Designing an antibody Fv against Eggerthella ThiS

A lone phenylalanine, just ahead of a glycine-rich tail, marks one edge of the site on the target, the sulfur carrier protein ThiS from Eggerthella. The rest is mostly strands and loops bearing several acidic side chains. Nothing here is measured: every structure and every effect on binding is a computed prediction.

The target sequence is: MAKVNGVERPDADGGTLAELLALDGVDAARVACELNGLIVPRDAYAATVLRADDALEVVRFVGGG

The starting Fv is: VH: QVQLQESGPGLVKPSQTLSLTCSFSGFSDSGSSVFVGWIRQPSGKGLEWLAHIFYNGRAAYNPSLKSRLTISKDTSKNQVSLKITSVTAADTAVYFCARNGKSGAGFADWGQGTLVTVSS VL: DIQMTQSTSSLSASVGDRVTITCRASQDIYGFLSWYQQKPGKAVKLLIYYADSLHSGVPSRFSGSGSGTDYTLTISSLQQEDFATYFCLQRQYAPLTFGQGTKLEIK

Structure prediction before any mutation:
Amino acid sequence: MAKVNGVERPDADGGTLAELLALDGVDAARVACELNGLIVPRDAYAATVLRADDALEVVRFVGGG
Amino acid sequence: QVQLQESGPGLVKPSQTLSLTCSFSGFSDSGSSVFVGWIRQPSGKGLEWLAHIFYNGRAAYNPSLKSRLTISKDTSKNQVSLKITSVTAADTAVYFCARNGKSGAGFADWGQGTLVTVSS
Amino acid sequence: DIQMTQSTSSLSASVGDRVTITCRASQDIYGFLSWYQQKPGKAVKLLIYYADSLHSGVPSRFSGSGSGTDYTLTISSLQQEDFATYFCLQRQYAPLTFGQGTKLEIK
């Protein structure tokens, strides 16, 4: 199963990163996504398919002042 | 307390394979969002990212060197290794291993580096 | 590849000075920029991540700012231990790329 922030997410397998973020109610503009150790650019979210054994880290980007 | 230490051969002849080992303590390379990687610095020059290995075992490589690089981990030994094939004088550098920071921030914890000289 | 340019290769300042070091990306990196301090014979230290977040244990005289392509590291009151080389790193795009470094020399 794919993992999202260290938690198994069987509902993410075979879907896109954009679909996962929408399912979770996450504003794509306010996060960074690191897939298997590399940041996925936002313009690639719709084309990025999550597979079994993928590790996705979704980090809310909180820029300082 | 996170510690990383590089070990390598010191001197390697051209065309040989350079093997490097990062031994670490204070964390697991299978911990969520953890990656361990290799960066090098030729004398008097800038830093060059080589590769890193993510906690799930997936690796990322610098494309300019990808055909010559292999990164691997042995979680039971707390070691991450890098091999560079077909070395030349351009591979002479100080080699660092490093772990990422909190929440996927860049490399936060670095070893002190090990010098590798490629010389005939 | 994203080119990271540190336009100043060497900078001299006195203890107590405010120092600013700049880094420019060849395209937008969306704040995924880190600053590092390197001293001879010592492990490289992370100072700032996400452009402006202070890494744990780093003195508060260090701060970062910037967005888009232009980023700065500021040392508000230079100390003797701050002479070092400072590098930026972008990790928005692979390959991860560093600036060439700015050597800070204390007068």
């Amino acid at each position: 199963m794919a993992k999202v922030n260290g938690v198994e997410r069987p509902d993410a397998d075979g879907g896109t990163l954009a679909e996962l973020l929408a399912l979770d109610g996450v504003d794509a503009a306010r996060v960074a996504c690191e897939l298997n150790g590399l940041i996925v650019p936002r313009d690639a979210y719709a084309a990025t398919v999550l597979r079994a054994d993928d590790a996705l880290e979704v980090v809310r980007f909180v820029g300082g002042g | 307390q996170v510690q990383l230490q590089e070990s390598g051969p010191g001197l390697v002849k051209p065309s040989q394979t350079l093997s490097l080992t990062c031994s670490f303590s204070g964390f697991s390379d299978s911990g969520s969002s953890v990656f361990v990687g290799w960066i090098r610095q030729p004398s008097g020059k800038g830093l060059e990212w080589l590769a890193h290995i993510f906690y799930n075992g997936r690796a990322a490589y610098n494309p300019s060197l990808k055909s010559r690089l292999t990164i691997s981990k042995d979680t039971s030994k707390n070691q991450v290794s890098l091999k560079i094939t077909s070395v030349t004088a351009a591979d002479t550098a100080v080699y660092f291993c490093a772990r990422n920071g909190k929440s996927g921030a860049g490399f936060a914890d670095w070893g002190q580096g090990t010098l590798v000289t490629v010389s005939s | 590849d994203i080119q990271m340019t540190q336009s100043t290769s060497s900078l001299s300042a006195s203890v107590g000075d405010r120092v600013t070091i700049t880094c420019r990306a060849s395209q937008d990196i969306y704040g995924f920029l880190s600053w590092y301090q390197q001293k001879p014979g010592k492990a490289v230290k992370l100072l700032i991540y996400y452009a402006d977040s202070l890494h744990s244990g780093v003195p508060s005289r260090f701060s970062g700012s910037g967005s888009g392509t232009d980023y700065t590291l500021t040392i508000s009151s230079l100390q003797q231990e701050d002479f070092a080389t400072y590098f930026c790193l972008q990790r928005q795009y692979a390959p991860l790329t560093f600036g060439q470094g700015t050597k800070l020399e204390i007068k």

Residues are numbered sequentially along each chain, not by an antibody numbering scheme. Binder residues carry VH or VL, and all others belong to the target. At the start, CDR-H2 of VH lies against Glu34, Asn36 to Leu38, Asp53 to Ala55, and Glu57. VL covers Ala32, Ile39, Pro41 and Phe61, and VL Arg91 forms a salt bridge with Glu34.

How would the starting design fare with VH S103D/VL Y50E, given that VH Ser103 grazes Val59 and VL Tyr50 rests on Phe61? Likely far worse. The model can no longer place the Fv with confidence. Both swaps put a negative charge beside a nonpolar residue on an acidic target, a plausible mismatch, though their effects cannot be separated.

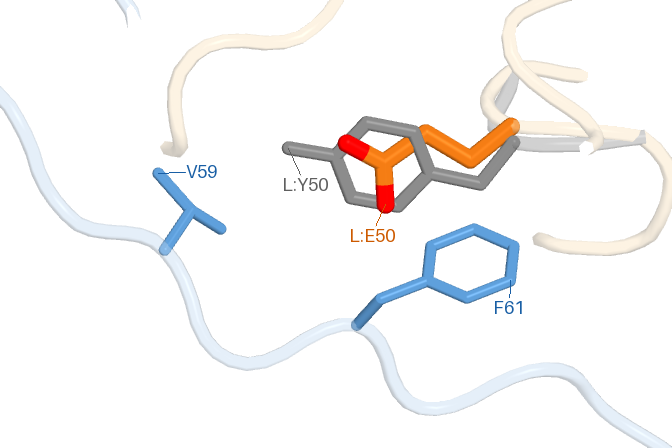
VL Y50E is overlaid on the earlier pose near Val59 and Phe61, with the old side chain gray, the new one orange and target residues blue. The close-ups each come from a single predicted structure, whose polar contacts are dashed; a bond that most other predictions lack is treated as absent in the text.

Is VL F32H/Y93E worth adopting, when VL Phe32 lies against Ala32, Ile39 and Phe61, and VL Tyr93 against Pro41? No, it is predicted to undermine binding severely. No reliable pose emerges. Aromatic rings suit this nonpolar patch, and a more polar histidine and a charged glutamate probably cover it poorly. Either or both could be responsible.

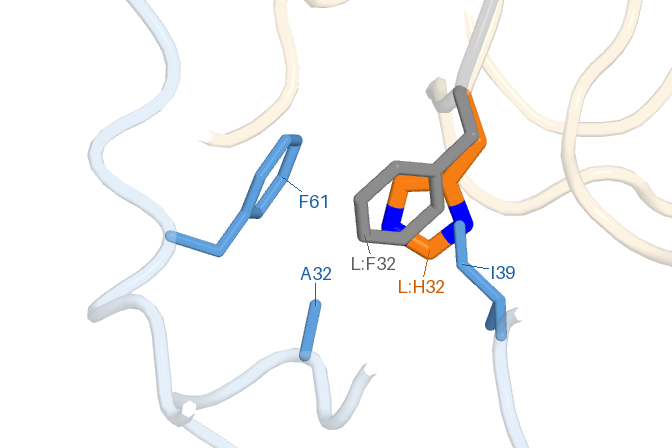
VL F32H is overlaid on the earlier pose beside Ala32, Ile39 and Phe61.

VH Asn100, in CDR-H3, has no steady contact with the target, so does N100K make the Fv bind better? No, it is predicted to bind worse, and the pose becomes uncertain. The contacts do not explain this. A positive charge might seem suited to an acidic target, but the asparagine may help shape its own loop.

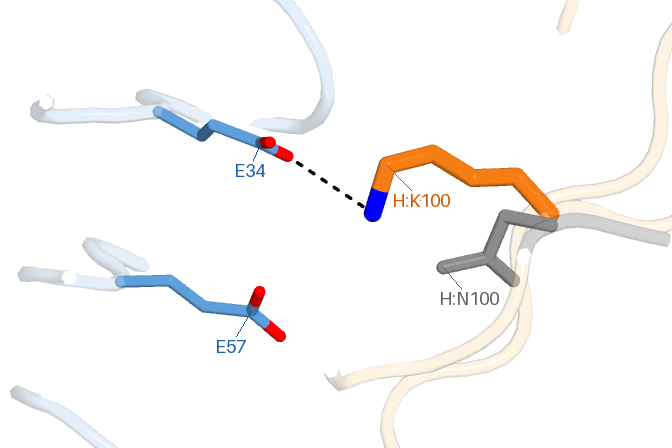
VH N100K is shown with Glu34 and Glu57.

VH Phe35 brushes Glu34 and Gly37, and VH Gly104 brushes Glu34. Which way would VH F35V/G104E move binding? Sharply downward, in the prediction, with no dependable placement of the Fv. The new glutamate may repel Glu34, and valine fills less space than the ring it replaces, but this pair cannot show which matters more.

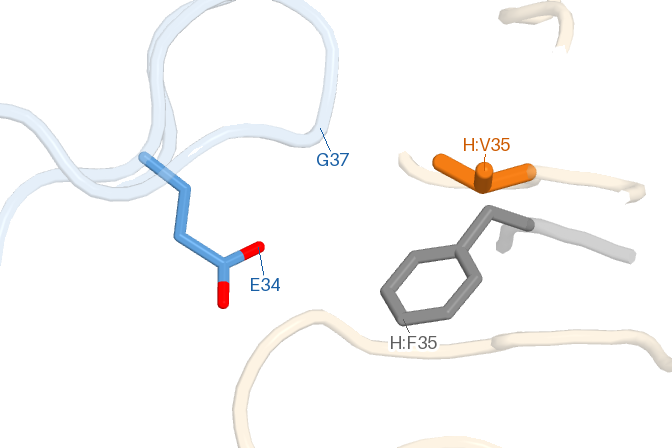
VH F35V is shown with Glu34 and Gly37.

VH Arg58, in CDR-H2, lies against Asn36 and forms a salt bridge with Asp54. What happens to affinity when R58K is introduced? Predicted affinity rises greatly, making this the best design so far, and the swap is carried forward. Lysine keeps both contacts and adds packing and a salt bridge with Asp53. Its compact charged tip probably fits between the neighboring aspartates better than arginine's broad, flat group.

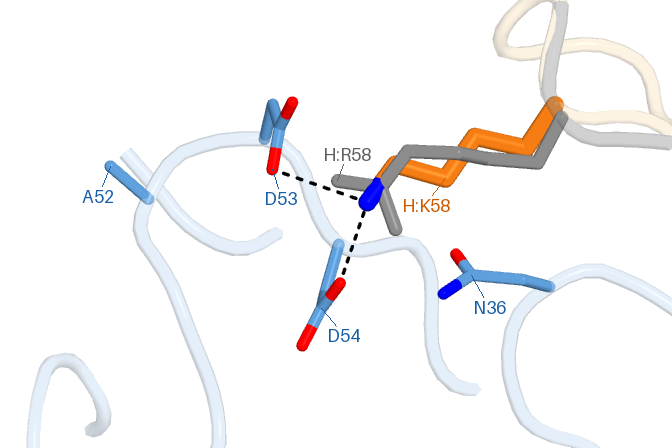
VH R58K is shown with Asn36, Ala52, Asp53 and Asp54.

How does VH F54L change affinity, given that this CDR-H2 ring lies across Glu34, Asn36, Gly37 and Ala55? The prediction puts it far below the best design so far. Leucine reaches only Asn36. VH Tyr55 also loses its hydrogen bond to Glu57, and VH Asn56 loses its hold on Asn36 and Ala55. Being hydrophobic seems insufficient here: the flat ring probably both covers the surface and positions its neighbors.

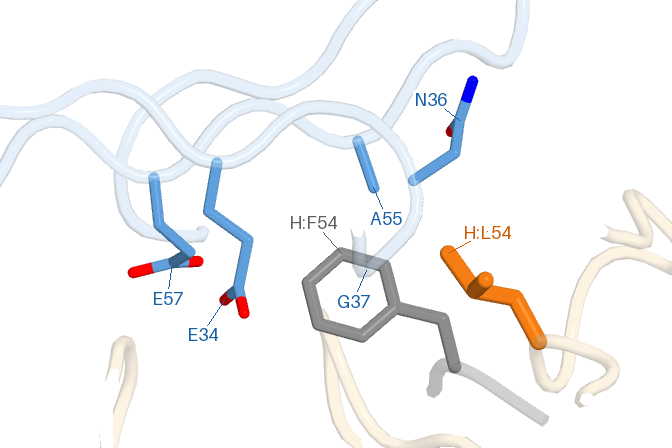
VH F54L is shown with Glu34, Asn36, Gly37, Ala55 and Glu57.

Were the Fv to carry VH F35N/F54A, replacing one ring that skims Glu34 and Gly37 and another that spans Glu34, Asn36, Gly37 and Ala55, how would it fare? Likely far worse than the best design so far. VH Asn35 makes no lasting contact, and VH Ala54 touches only Asn36. VL Tyr50 gains Ala32, but the hydrogen bonds from VH Tyr55 to Glu57 and from VL Arg91 to the Gly37 backbone disappear. Removing both rings probably leaves the interface underfilled.

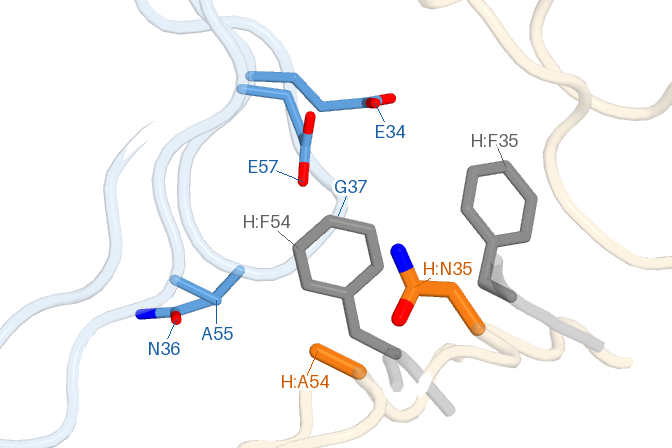
VH F35N/F54A is shown with Glu34, Asn36, Gly37, Ala55 and Glu57.

Should VH F54K be taken forward, putting a positive charge where the ring meets Glu34, Asn36, Gly37 and Ala55? No, it is expected to weaken binding greatly. Lysine does form a salt bridge with Glu34 and still touches Asn36 and Ala55. However, it leaves Gly37, and the same hydrogen bonds from VH Tyr55 and VL Arg91 are lost. A new charge pair apparently cannot replace the ring's shape.

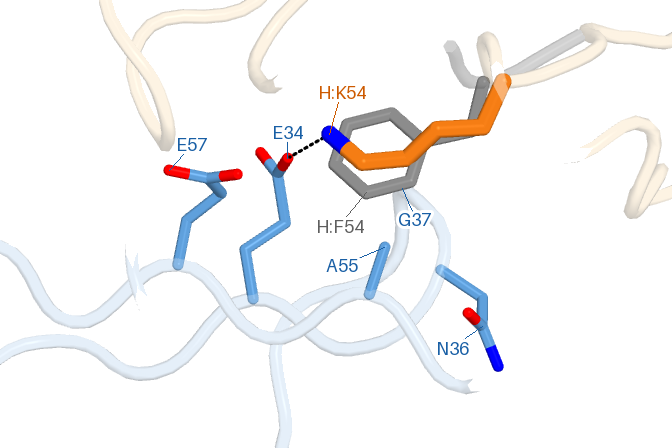
VH F54K is shown with Glu34, Asn36, Gly37, Ala55 and Glu57.

Does VH F35D alone improve binding, where the phenylalanine only just reaches Glu34 and Gly37? No, modelled binding is far worse, and the Fv finds no convincing pose. Repulsion from Glu34 is possible, as is the loss of bulk that supports nearby loops. A residue can matter much more than its light contact suggests.

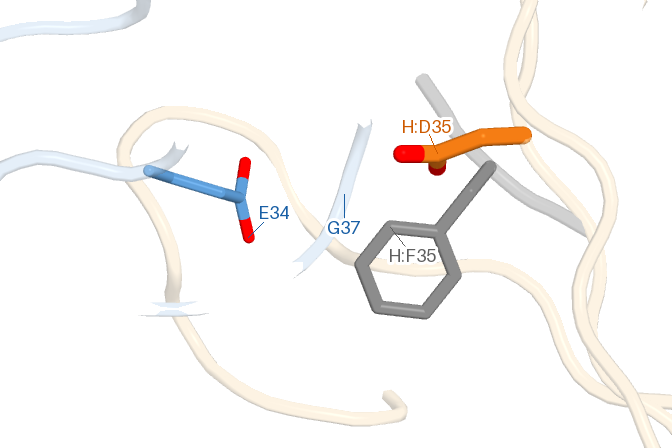
VH F35D is overlaid on the earlier pose beside Glu34 and Gly37.

VH Phe54 covers Glu34, Asn36, Gly37 and Ala55, while VL Arg91 pairs with Glu34 and hydrogen bonds to the Gly37 backbone. In what direction would VH F54Y/VL R91K move binding? Downward, according to the model. Tyrosine keeps most of the packing and hydrogen bonds to Glu34, as does the backbone of VH Gly104. Lysine keeps the salt bridge but not the bond to Gly37, and VH Tyr55 loses its bond to Glu57. The added hydroxyl may shift CDR-H2, although neither swap is tested alone.

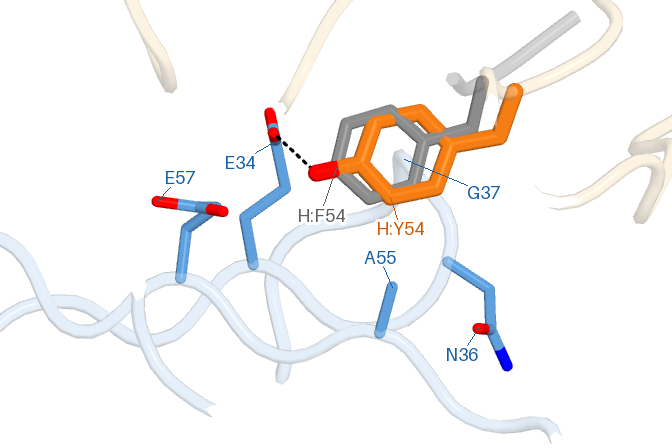
VH F54Y is shown with Glu34, Asn36, Gly37, Ala55 and Glu57.

What happens to affinity with VH S103G/VL Y30D, when VH Ser103 rests on Val59 and VL Tyr30 scarcely reaches Phe61? Computed affinity rises, so both swaps are carried forward in the new best design so far. VL Asp30 forms a salt bridge with Arg42, while VH Gly103 only grazes Val59. VL Gln92 gains contact with Pro41, and VL Arg91 gives up its bond to Gly37. Pairing an acid with this helical arginine is an appealing explanation, but the glycine may contribute too.

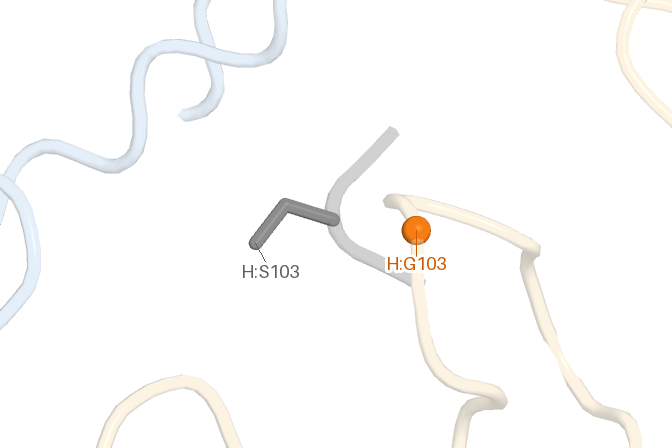
VH S103G is shown with the old binder laid onto the new pose, with no target residue close enough to draw.

VL Gln92, in CDR-L3, now sits against Pro41, so how does Q92M change affinity? Predicted affinity stays about the same, and the glutamine is retained. Methionine makes the same contact. The two side chains are similar in length, and this contact seems not to depend on a polar tip.

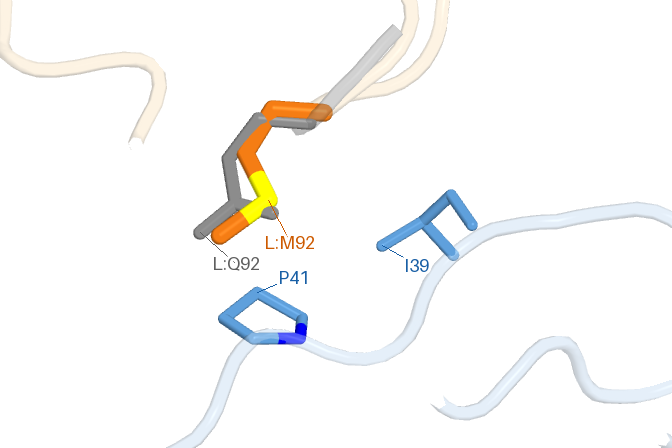
VL Q92M is shown with Ile39 and Pro41.

How would the Fv fare with VH F35H/VL D52F, where VH Phe35 now leans on Glu34 and VL Asp52 has no regular target contact? Likely worse than the best design so far. Histidine only skims Glu34 and Gly37, and VL Phe52 reaches the tail at Gly63 and Gly64. VH Ser32 and VH Tyr55 also gain contacts with Glu57, so the contacts alone do not explain the decline. A presumably mobile tail may offer little grip, and histidine may be a poor stand-in for the larger, nonpolar ring.

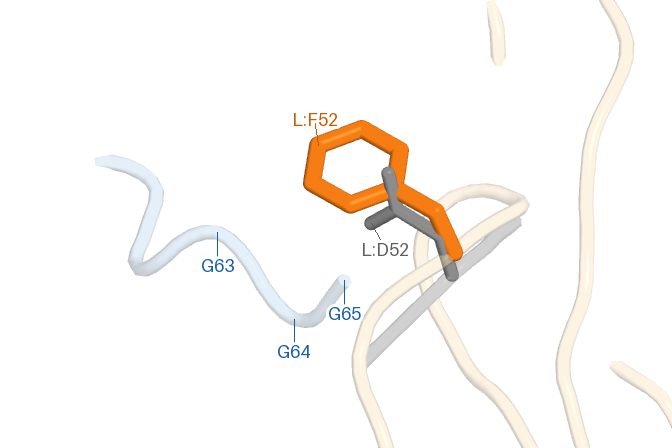
VL D52F is shown with Gly63, Gly64 and Gly65.

Is VH F54L/G104V worth keeping, given that VH Phe54 now spans Glu34, Asn36, Gly37, Ala55 and Glu57, and VH Gly104 lightly meets Val59? No, it is predicted to weaken binding. Valine adds nonpolar contact with Ile39 and Val59, but leucine again touches only Asn36. VH Tyr55 loses its bond to Glu57, VH Asn56 leaves Ala55, and VL Ala94 leaves Leu38. Whatever valine offers, it seems not to make up for the missing ring.

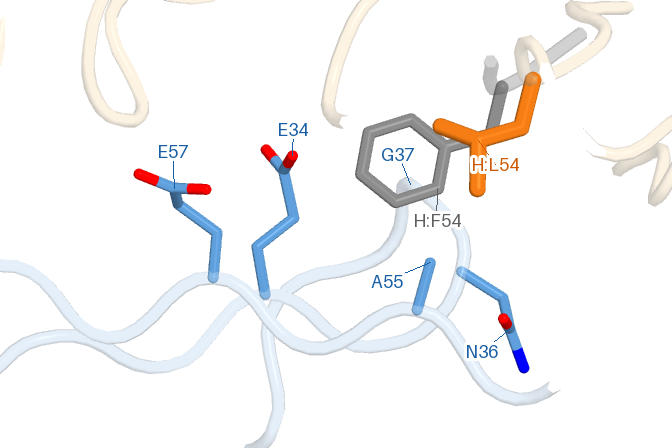
VH F54L, from the F54L/G104V design, is shown with Glu34, Asn36, Gly37, Ala55 and Glu57.

Does VH F54L/VL Q92N bind better, changing that same broadly packed ring along with the glutamine on Pro41? No, it is expected to bind worse. Asparagine keeps the Pro41 contact, while leucine is once more confined to Asn36. The hydrogen bonds from VH Tyr55 to Glu57 and from VH Asn56 to Asn36 are lost. This echoes VH F54L alone, which makes leucine the likelier cause.

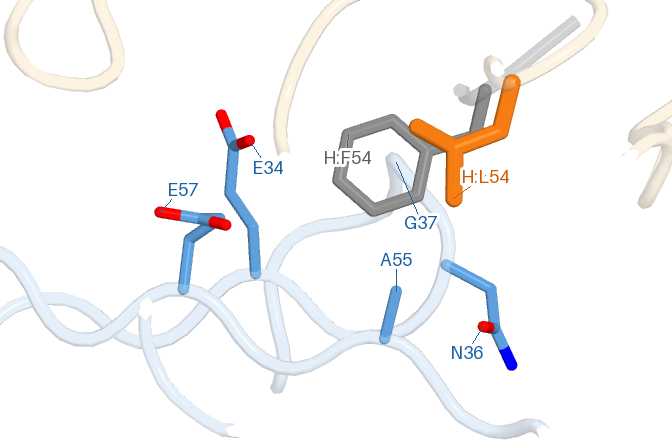
VH F54L, from the design that also carries VL Q92N, is shown with Glu34, Asn36, Gly37, Ala55 and Glu57.

VH Asn56 hydrogen bonds to Asn36 and the Asp53 backbone and rests on Ala55. Where would N56E move binding? Steeply downward, the model predicts. Glutamate holds no steady contact, and VH Phe54 slips off Glu34, Gly37 and Ala55, although a few contacts form elsewhere. Asparagine can donate hydrogen bonds, whereas glutamate cannot, and the longer, charged side chain is probably repelled by Asp53 and Asp54.

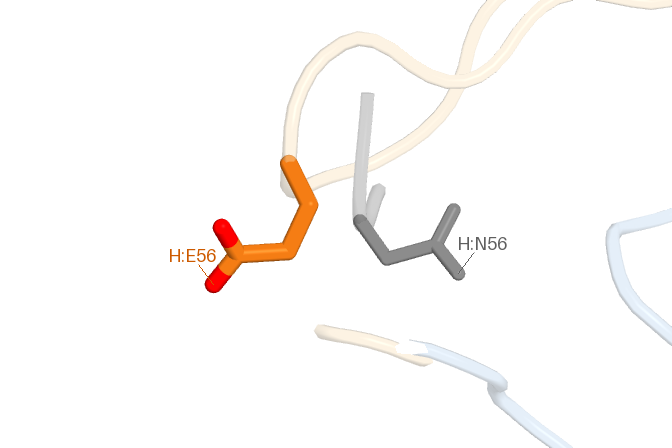
VH N56E is shown with the old binder laid onto the new pose, with no target residue near enough to appear.

What happens to affinity when VH Y55D replaces the tyrosine that lies on Ala55 and hydrogen bonds to Glu57? Predicted affinity falls a long way. Aspartate makes no stable contact, VH Phe54 loses Glu34, and VH Asn56 loses Ala55. New packing by VH Phe35 and VH His52 does not compensate. Aspartate is probably too short to stand in for tyrosine, and its charge is ill suited to Glu57.

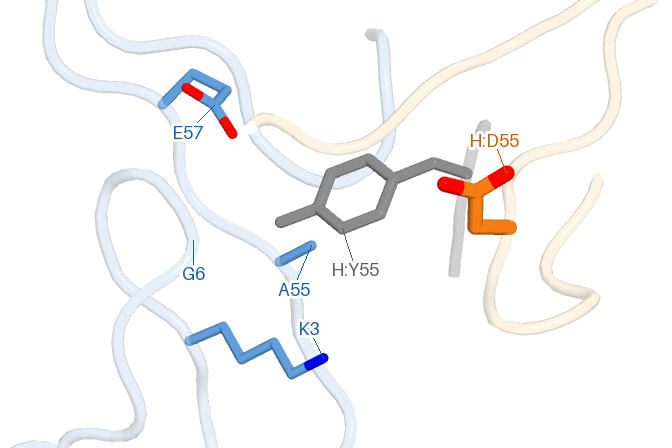
VH Y55D is shown with Lys3, Gly6, Ala55 and Glu57.

How does VH F35S change affinity, given that the ring's only packing partner on the target is Glu34? It probably lowers it greatly, as the model yields no trustworthy pose. Serine is uncharged, so repulsion cannot be the whole story at this position. Every replacement tried here is smaller than phenylalanine, which suggests that the ring's bulk supports the binding surface.

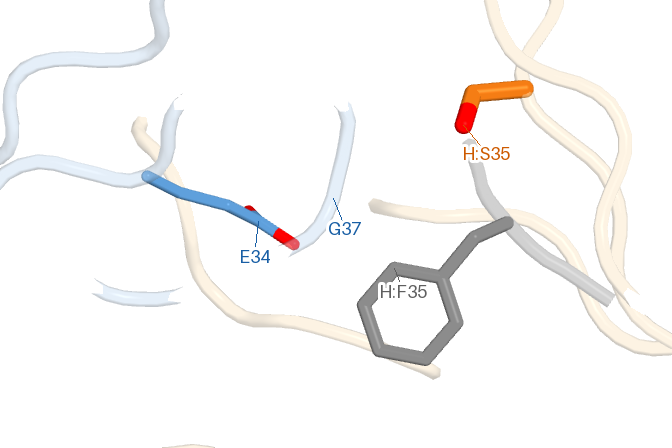
VH F35S is shown with Glu34 and Gly37.

The best design overall carries VH R58K/S103G and VL Y30D. It is predicted to bind far better than the start, and its interface is modelled with confidence.

Its sequence is: VH: QVQLQESGPGLVKPSQTLSLTCSFSGFSDSGSSVFVGWIRQPSGKGLEWLAHIFYNGKAAYNPSLKSRLTISKDTSKNQVSLKITSVTAADTAVYFCARNGKGGAGFADWGQGTLVTVSS VL: DIQMTQSTSSLSASVGDRVTITCRASQDIDGFLSWYQQKPGKAVKLLIYYADSLHSGVPSRFSGSGSGTDYTLTISSLQQEDFATYFCLQRQYAPLTFGQGTKLEIK

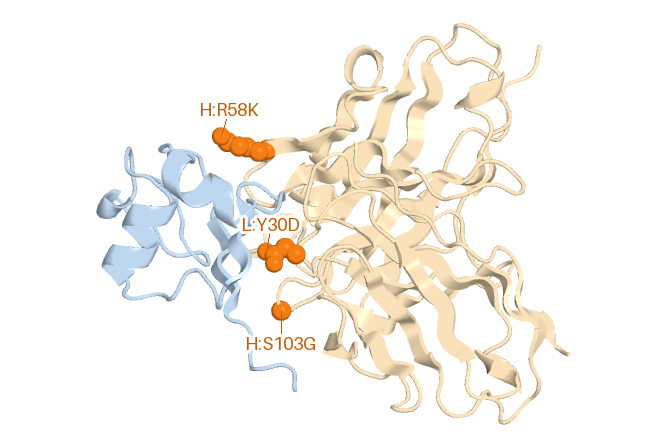
The whole final complex is shown with the target pale blue, the binder pale orange and the side chains that differ from the start as orange spheres.

What does this target want from a binder? The predictions favor an intact CDR-H2: a flat phenylalanine at VH 54 across Glu34, Asn36, Gly37, Ala55 and Glu57, a tyrosine at VH 55 reaching Glu57, and an asparagine at VH 56 bonding to Asn36 and the Asp53 backbone. Lysine at VH 58, beside Asp53 and Asp54, is the clearest single gain. VH Phe35 and VH Asn100 are best retained despite their sparse contacts.

In VL, the predictions favor keeping the aromatic Phe32, Tyr50 and Tyr93 over the nonpolar patch and Arg91 against Glu34, though each is changed only in a pair. VL Asp30 facing Arg42 is favored together with VH Gly103, and VL 92 accepts glutamine or methionine. The things to avoid are smaller replacements for the VH rings, acids next to the target's acids or nonpolar patch, and new contacts that come at the cost of the CDR-H2 fit.